# Substitutions in a nanobody against a Flavobacterium nucleotidyltransferase family protein

The binder, a nanobody, covers a patch of helices and loops on a nucleotidyltransferase family protein from an unclassified Flavobacterium. Aromatic and aliphatic side chains lie there among polar and charged ones.

Target sequence: MSSFGLSSNYITKINSVFHQYFNIDEVIIFGSRAKGNYRDNSDIDLAIKGKLIDLSTLQQIENKLEELYIPNFIDLIIFDKIENPHLVNHINRVGKQFYKKGKSY

Starting nanobody: QVQLVESGGGLVQAGGSLRLSCAASGRTSSIHVMGWFRQAPGKERDIVAAILPSSGSTYYADSVKGRFTISRDNAKNTVYLQMNSLKPEDTAVYYCNAAPYVLDFGSEGSSWGQGTQVTVSS

In silico complex, binder last:
């Protein structure tokens, strides 16, 4: 559960991208990998918390994550822009910290 | 290219206030993010505050939250840093920066001003 079914190498690579952005405060993993009912090929569902994260910045982050060649699909959303209250409640209930600014990884 | 002209630095007593200005000229339509860094002697440049001129969204370093306010005047292509409740540890050269992408802010691909000295005496 602590690795969300992901190798430490994949987690390190993903977090190295987030670390490049001064404006990402935290990233929360949610969905099956947070709940523990994932399969090996399950998506990596991530919600980004921070400032100044507009569409242009999100697209840039997505492009950098694609360059890691991790086989799983990484689904990124901006937490503060979620319109569906059920998704907000899900993330608040089952979400787990994947990245925190200033924490050593 | 983009040229940045800073003003408003100086010497001030602890607890005092200063307002920095940064006026952009040239290819200002390419600017997506603007703001300030500061560099104290013997230290690296650290981000202080940033703004997206298009939306007005802002960012502040933890050390300045609640004391500093970044704002914009898009008609003048200018951003301001209102610095209140100044402390001796705020003493630094303050540099304006503008970039076409948030990732470029403060790095290669961005534009820098010449810097303005802020000195806060105890």
């Amino acid at each position: 559960m602590s690795s969300f079914g992901l190798s430490s190498n994949y987690i390190t690579k993903i977090n190295s991208v987030f670390h490049q952005y001064f404006n990402i405060d935290e990233v929360i993993i949610f969905g099956s990998r947070a709940k523990g009912n994932y399969r090996d090929n399950s998506d990596i569902d991530l919600a980004i918390k921070g400032k100044l994260i507009d569409l242009s910045t999100l697209q840039q982050i997505e492009n950098k994550l694609e360059e890691l060649y991790i086989p799983n699909f990484i689904d990124l959303i901006i937490f503060d822009k979620i319109e569906n209250p059920h998704l907000v409640n899900h993330i608040n209930r089952v979400g787990k910290q994947f990245y925190k600014k200033g924490k050593s990884y | 290219q983009v040229q940045l002209v800073e003003s408003g630095g100086g010497l001030v007593q602890a607890g005092g206030s200063l307002r920095l200005s940064c006026a952009a000229s040239g290819r200002t339509s390419s600017i997506h993010v603007m703001g300030w860094f500061r560099q104290a002697p013997g230290k690296e440049r650290d981000i202080v505050a940033a703004i997206l001129p298009s939306s007005g969204s802002t960012y502040y370093a933890d050390s300045v939250k609640g004391r500093f306010t970044i704002s914009r005047d898009n008609a003048k292509n200018t951003v301001y840093l209102q610095m209140n409740s100044l402390k001796p540890e705020d003493t630094a050269v303050y540099y304006c920066n503008a970039a076409p992408y948030v990732l470029d802010f403060g790095s290669e691909g961005s534009s820098w001003g010449q810097g303005t000295q802020v000195t806060v005496s105890s």

Numbering runs sequentially along each chain, without an antibody scheme. All structures and outcomes here are computed predictions, with nothing measured at the bench. The parent sequence is the best design at the time of each trial.

## Trial 1. Positions 59 and 103

Next to the parent sequence, the variant with asparagine in place of Tyr59 and histidine in place of Leu103 is predicted to bind far worse. In CDR2, Tyr59 lies against target Phe22, Lys51 and Leu52 and hydrogen-bonds to Lys101. In CDR3, Leu103 meets target Gln20, Tyr21, Gln60 and Lys64. The variant cannot be placed reliably, perhaps because both replacements are more polar.

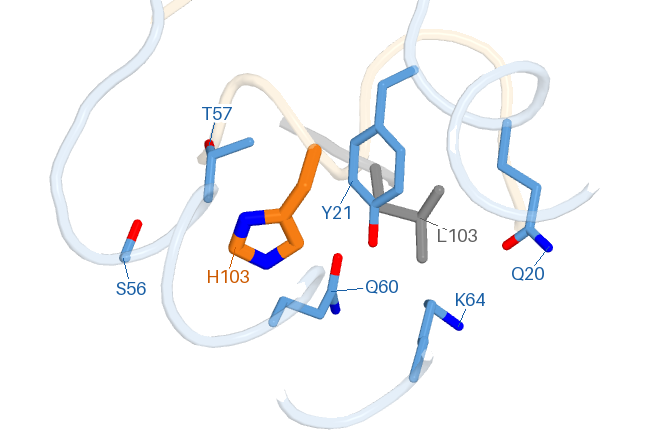
Histidine in place of Leu103 near target Tyr21, Gln60 and Lys64, with the old side chain gray, the new one orange and target residues blue. Throughout, dashed lines are the polar contacts of just the one model drawn; the text follows the consensus of the predictions, so the two can differ.

## Trial 2. Positions 101 and 105

Phenylalanine in place of Tyr101 and tyrosine in place of Phe105, both in CDR3: a much poorer predicted binder than the parent sequence. Tyr101 grazes target Ser56 and Gln60, while Phe105 rests on target Phe22. One hydroxyl goes and another arrives, but no dependable complex emerges to show which matters.

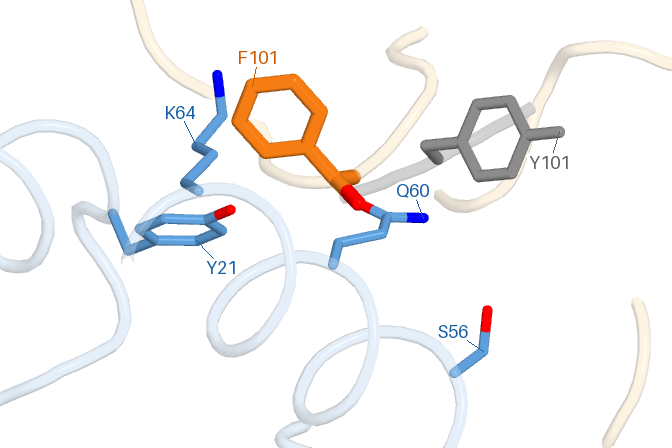
Phenylalanine in place of Tyr101, near target Ser56 and Gln60.

## Trial 3. Positions 101 and 102

In the model, asparagine in place of Tyr101 with methionine in place of Val102 appears to boost binding. Asn101 packs against and hydrogen-bonds to target Gln60, which tyrosine only brushed. Val102 touched target Phe22, and the longer, flexible methionine also reaches Tyr21, Asn23, Leu52 and Thr57. These gains seem to outweigh the loss of Tyr59's hydrogen bond to target Lys101. Both substitutions are carried forward.

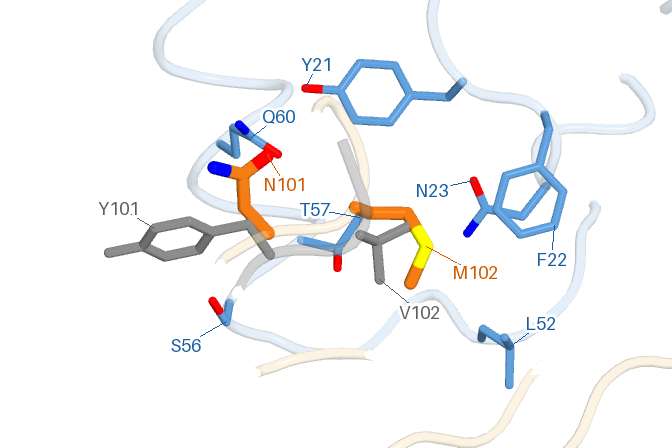
Asparagine in place of Tyr101 and methionine in place of Val102, near target Phe22, Leu52 and Gln60.

## Trial 4. Position 57

Compared with the parent sequence, the variant with arginine in place of Ser57, in CDR2, is predicted to bind worse. Serine skims target Leu52. Arginine packs against it but brings a positive charge near target Lys81, and repulsion may cancel the benefit.

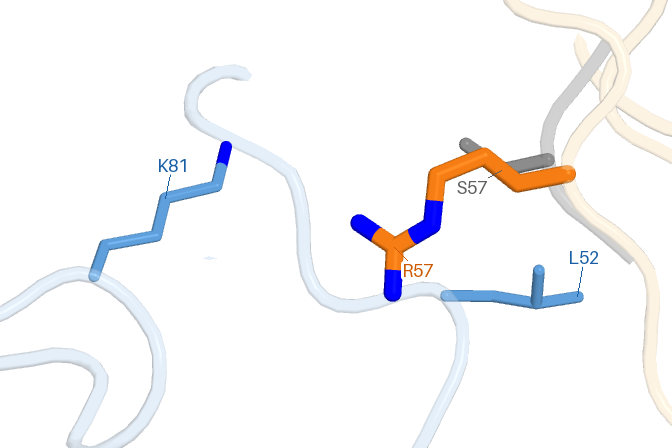
Arginine in place of Ser57, with target Leu52 and Lys81.

## Trial 5. Position 57

Tyrosine in place of Ser57: expected to be a poorer binder than the parent sequence. Like serine, the ring hardly reaches target Leu52, so the contacts do not explain the decline.

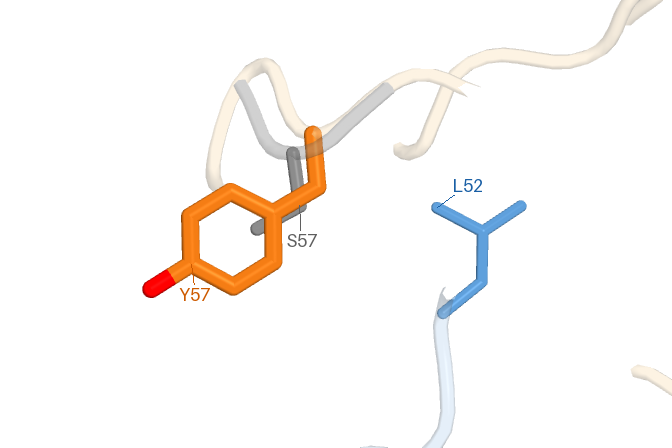
Tyrosine in place of Ser57, beside target Leu52.

## Trial 6. Positions 58 and 105

As computed, leucine in place of Thr58 with tyrosine in place of Phe105 appears to compromise binding severely. Position 58, in CDR2, still only grazes target Leu52, and the ring at 105 still meets target Phe22. The contacts reveal no cause.

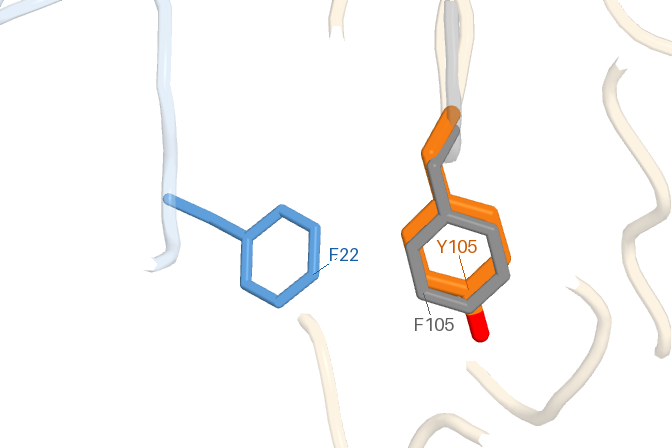
Tyrosine in place of Phe105, beside target Phe22.

## Trial 7. Positions 57 and 59

Against the parent sequence, the variant with glutamine in place of Ser57 and arginine in place of Tyr59 is predicted to bind far worse, and its placement is uncertain. Ser57 has little contact to lose. Exchanging Tyr59's ring for a positive charge beside target Phe22, Lys51 and Leu52 is a plausible cause, though it is not tested alone.

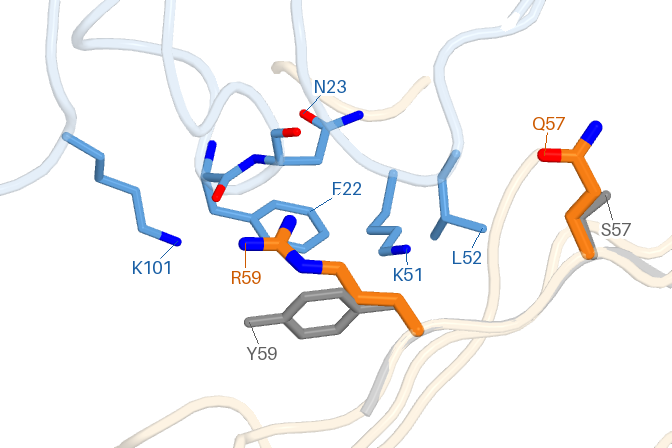
Glutamine in place of Ser57 and arginine in place of Tyr59, overlaid on the earlier design's pose near target Phe22, Lys51 and Leu52.

## Trial 8. Position 33

Isoleucine in place of Val33, in CDR1: predicted to be a better binder than the parent sequence. Valine makes no lasting contact, whereas isoleucine, one carbon larger, reaches target Phe22 and probably helps bury that ring. Ile33 joins the parent sequence.

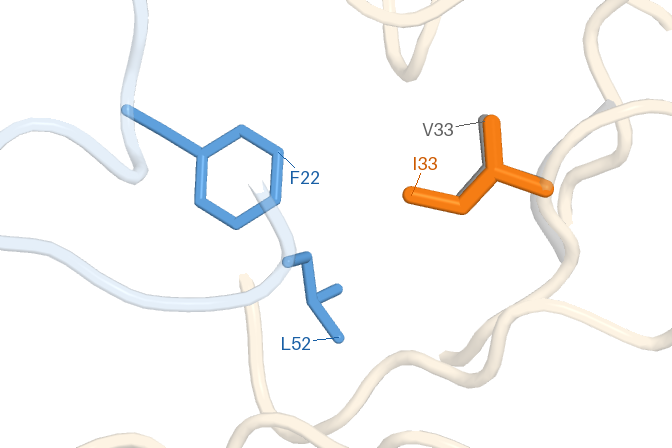
Isoleucine in place of Val33, with target Phe22 and Leu52.

## Trial 9. Positions 32 and 103

Tyrosine in place of His32 with alanine in place of Leu103 appears to weaken modelled binding sharply. In the parent, His32 of CDR1 hydrogen-bonds to target Asp54, and Leu103 supplements its packing with a backbone hydrogen bond to target Gln60. The variant has no trustworthy pose, and losing either histidine's bond or leucine's bulk could be responsible.

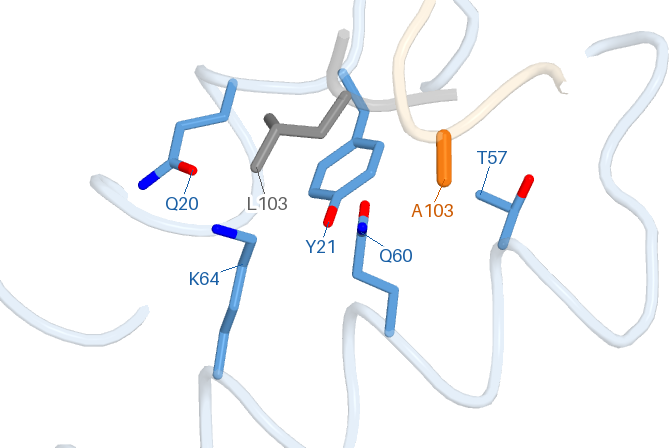
Alanine in place of Leu103, near target Gln20, Tyr21, Gln60 and Lys64.

## Trial 10. Position 101

Next to the parent sequence, the variant with leucine in place of Asn101 is predicted to bind far worse, with no settled position on the target. Leucine is similar in size but lacks the amide that hydrogen-bonds to target Gln60, which suggests that this polar contact matters.

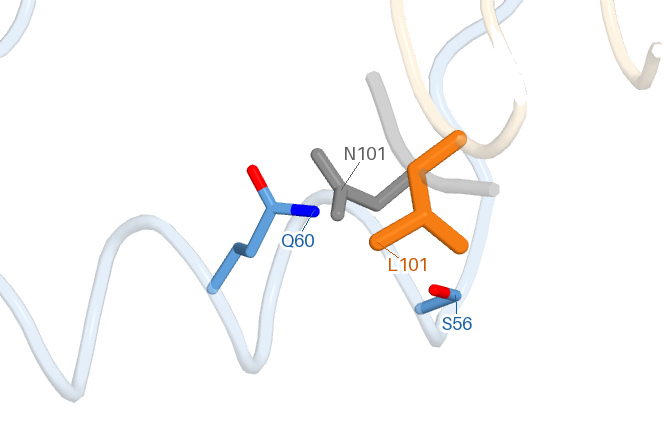
Leucine in place of Asn101, near target Ser56 and Gln60.

## Trial 11. Positions 101 and 102

Threonine in place of Asn101 and leucine in place of Met102: a far poorer binder than the parent sequence, by prediction. Thr101 only brushes target Gln60, without the hydrogen bond, and Leu102 keeps methionine's contacts except target Thr57. Leu103's backbone bond to Gln60 also disappears. Shorter reach at either position may loosen the loop's fit.

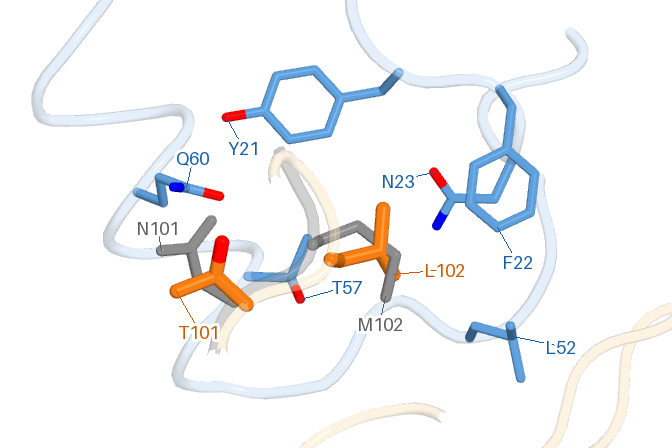
Threonine in place of Asn101 and leucine in place of Met102, near target Phe22, Thr57 and Gln60.

## Trial 12. Positions 59 and 103

In the model, asparagine in place of Tyr59 with valine in place of Leu103 appears to compromise binding heavily, leaving no reliable complex. Both side chains shrink, which could remove packing around target Phe22 and Leu52 for the first and Tyr21 and Lys64 for the second.

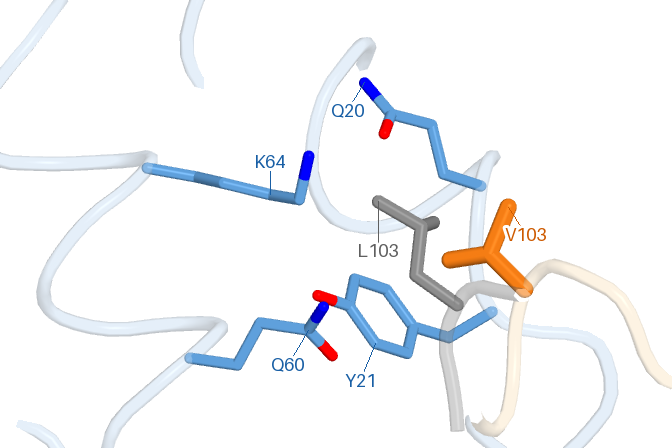
Valine in place of Leu103, near target Gln20, Tyr21, Gln60 and Lys64.

## Trial 13. Positions 33 and 102

Relative to the parent sequence, the variant with leucine in place of Ile33 and serine in place of Met102 is expected to bind far worse. Both parent residues touch target Phe22. The new contacts are uncertain, but small, polar serine is unlikely to match methionine's coverage, and leucine's different branching may also cost something.

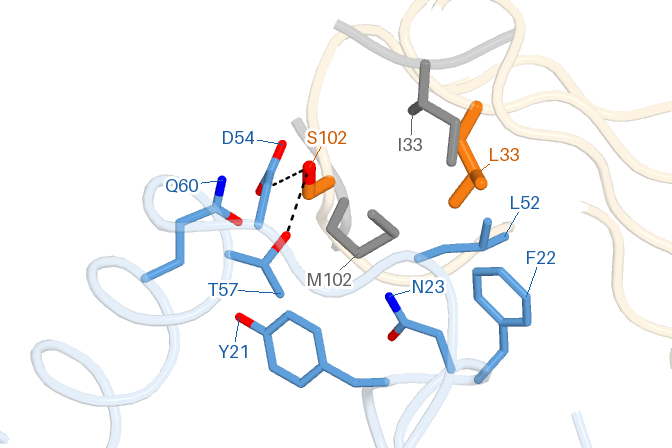
Leucine in place of Ile33 and serine in place of Met102, near target Tyr21, Phe22 and Leu52.

## Trial 14. Position 59

Tryptophan in place of Tyr59: a better predicted binder than the parent sequence. Tryptophan retains contact with target Phe22 and Leu52 while giving up Lys51. Its broader ring may cover the hydrophobic pair more fully. Trp59 is kept.

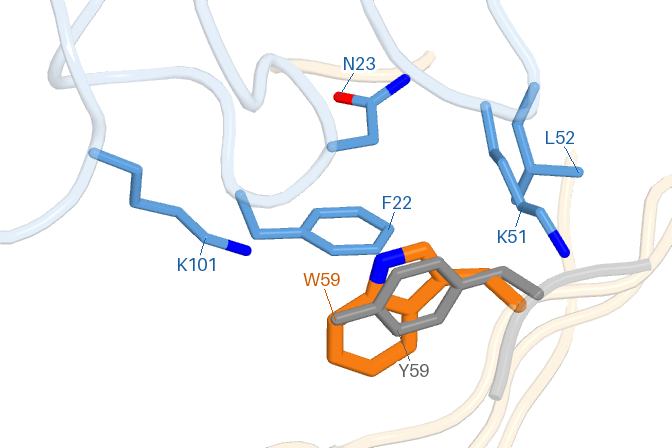
Tryptophan in place of Tyr59, near target Phe22, Lys51 and Leu52.

## Trial 15. Position 105

Asparagine in place of Phe105 appears to reduce computed binding greatly, and the variant cannot be positioned with confidence. A small amide is presumably a poor replacement for an aromatic ring against target Phe22.

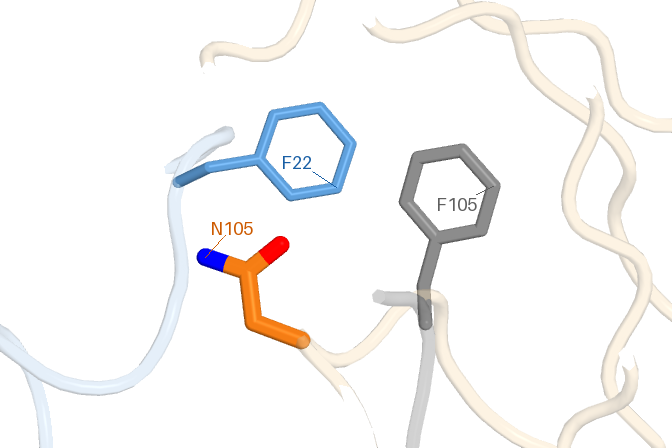
Asparagine in place of Phe105, overlaid on the earlier design's pose beside target Phe22.

## Trial 16. Position 57

Next to the parent sequence, the variant with asparagine in place of Ser57 is predicted to bind about equally well. Either residue just skims target Leu52, and Leu103 gains packing against target Gln60 without evident benefit. Ser57 stays.

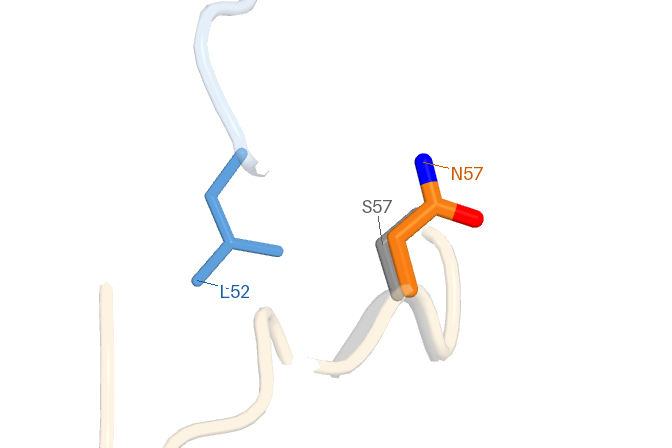
Asparagine in place of Ser57, beside target Leu52.

## Trial 17. Positions 103 and 105

Isoleucine in place of Leu103 and tyrosine in place of Phe105: modelled as a poorer binder than the parent sequence. Ile103 keeps leucine's contacts and adds packing against target Gln60, while Tyr105 remains on target Phe22. These contacts leave the loss unexplained.

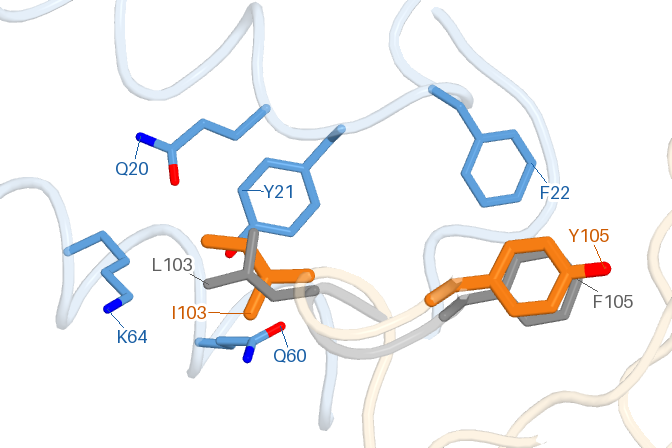
Isoleucine in place of Leu103 and tyrosine in place of Phe105, near target Tyr21, Phe22 and Gln60.

## The final design

The best design comes from trial 14 and carries Ile33, Trp59, Asn101 and Met102. It is predicted to bind far better than the starting nanobody, with a confidently modelled interface.

Final sequence: QVQLVESGGGLVQAGGSLRLSCAASGRTSSIHIMGWFRQAPGKERDIVAAILPSSGSTWYADSVKGRFTISRDNAKNTVYLQMNSLKPEDTAVYYCNAAPNMLDFGSEGSSWGQGTQVTVSS

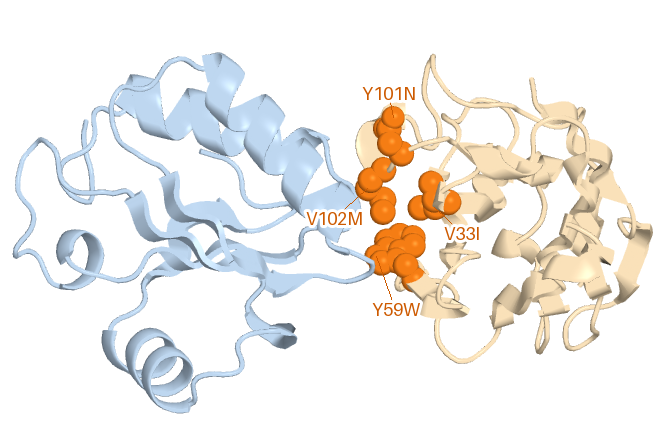
The final complex, with the target pale blue, the binder pale orange and side chains that differ from the start as orange spheres.

## What this target wants

The predictions favor a hydrophobic enclosure around target Phe22, formed by binder Ile33, Ile47, Ala50, Trp59, Met102 and Phe105. Single substitutions support isoleucine over valine at 33, tryptophan over tyrosine at 59 and phenylalanine over asparagine at 105. Trp59, Met102 and the binder's own Leu52 also cover target Leu52.

At target Gln60, they favor hydrogen bonds from Asn101 and the backbone of Leu103. A long, flexible nonpolar side chain at 102 and leucine at 103 also look preferable, although neither position is varied alone.

The predictions argue against leucine at 101, against bulky residues at 57, where small polar ones suffice, and against smaller or more polar side chains at the main packing positions. Tyrosine at 105 is suspect too: every variant carrying it fares worse, though always alongside another substitution.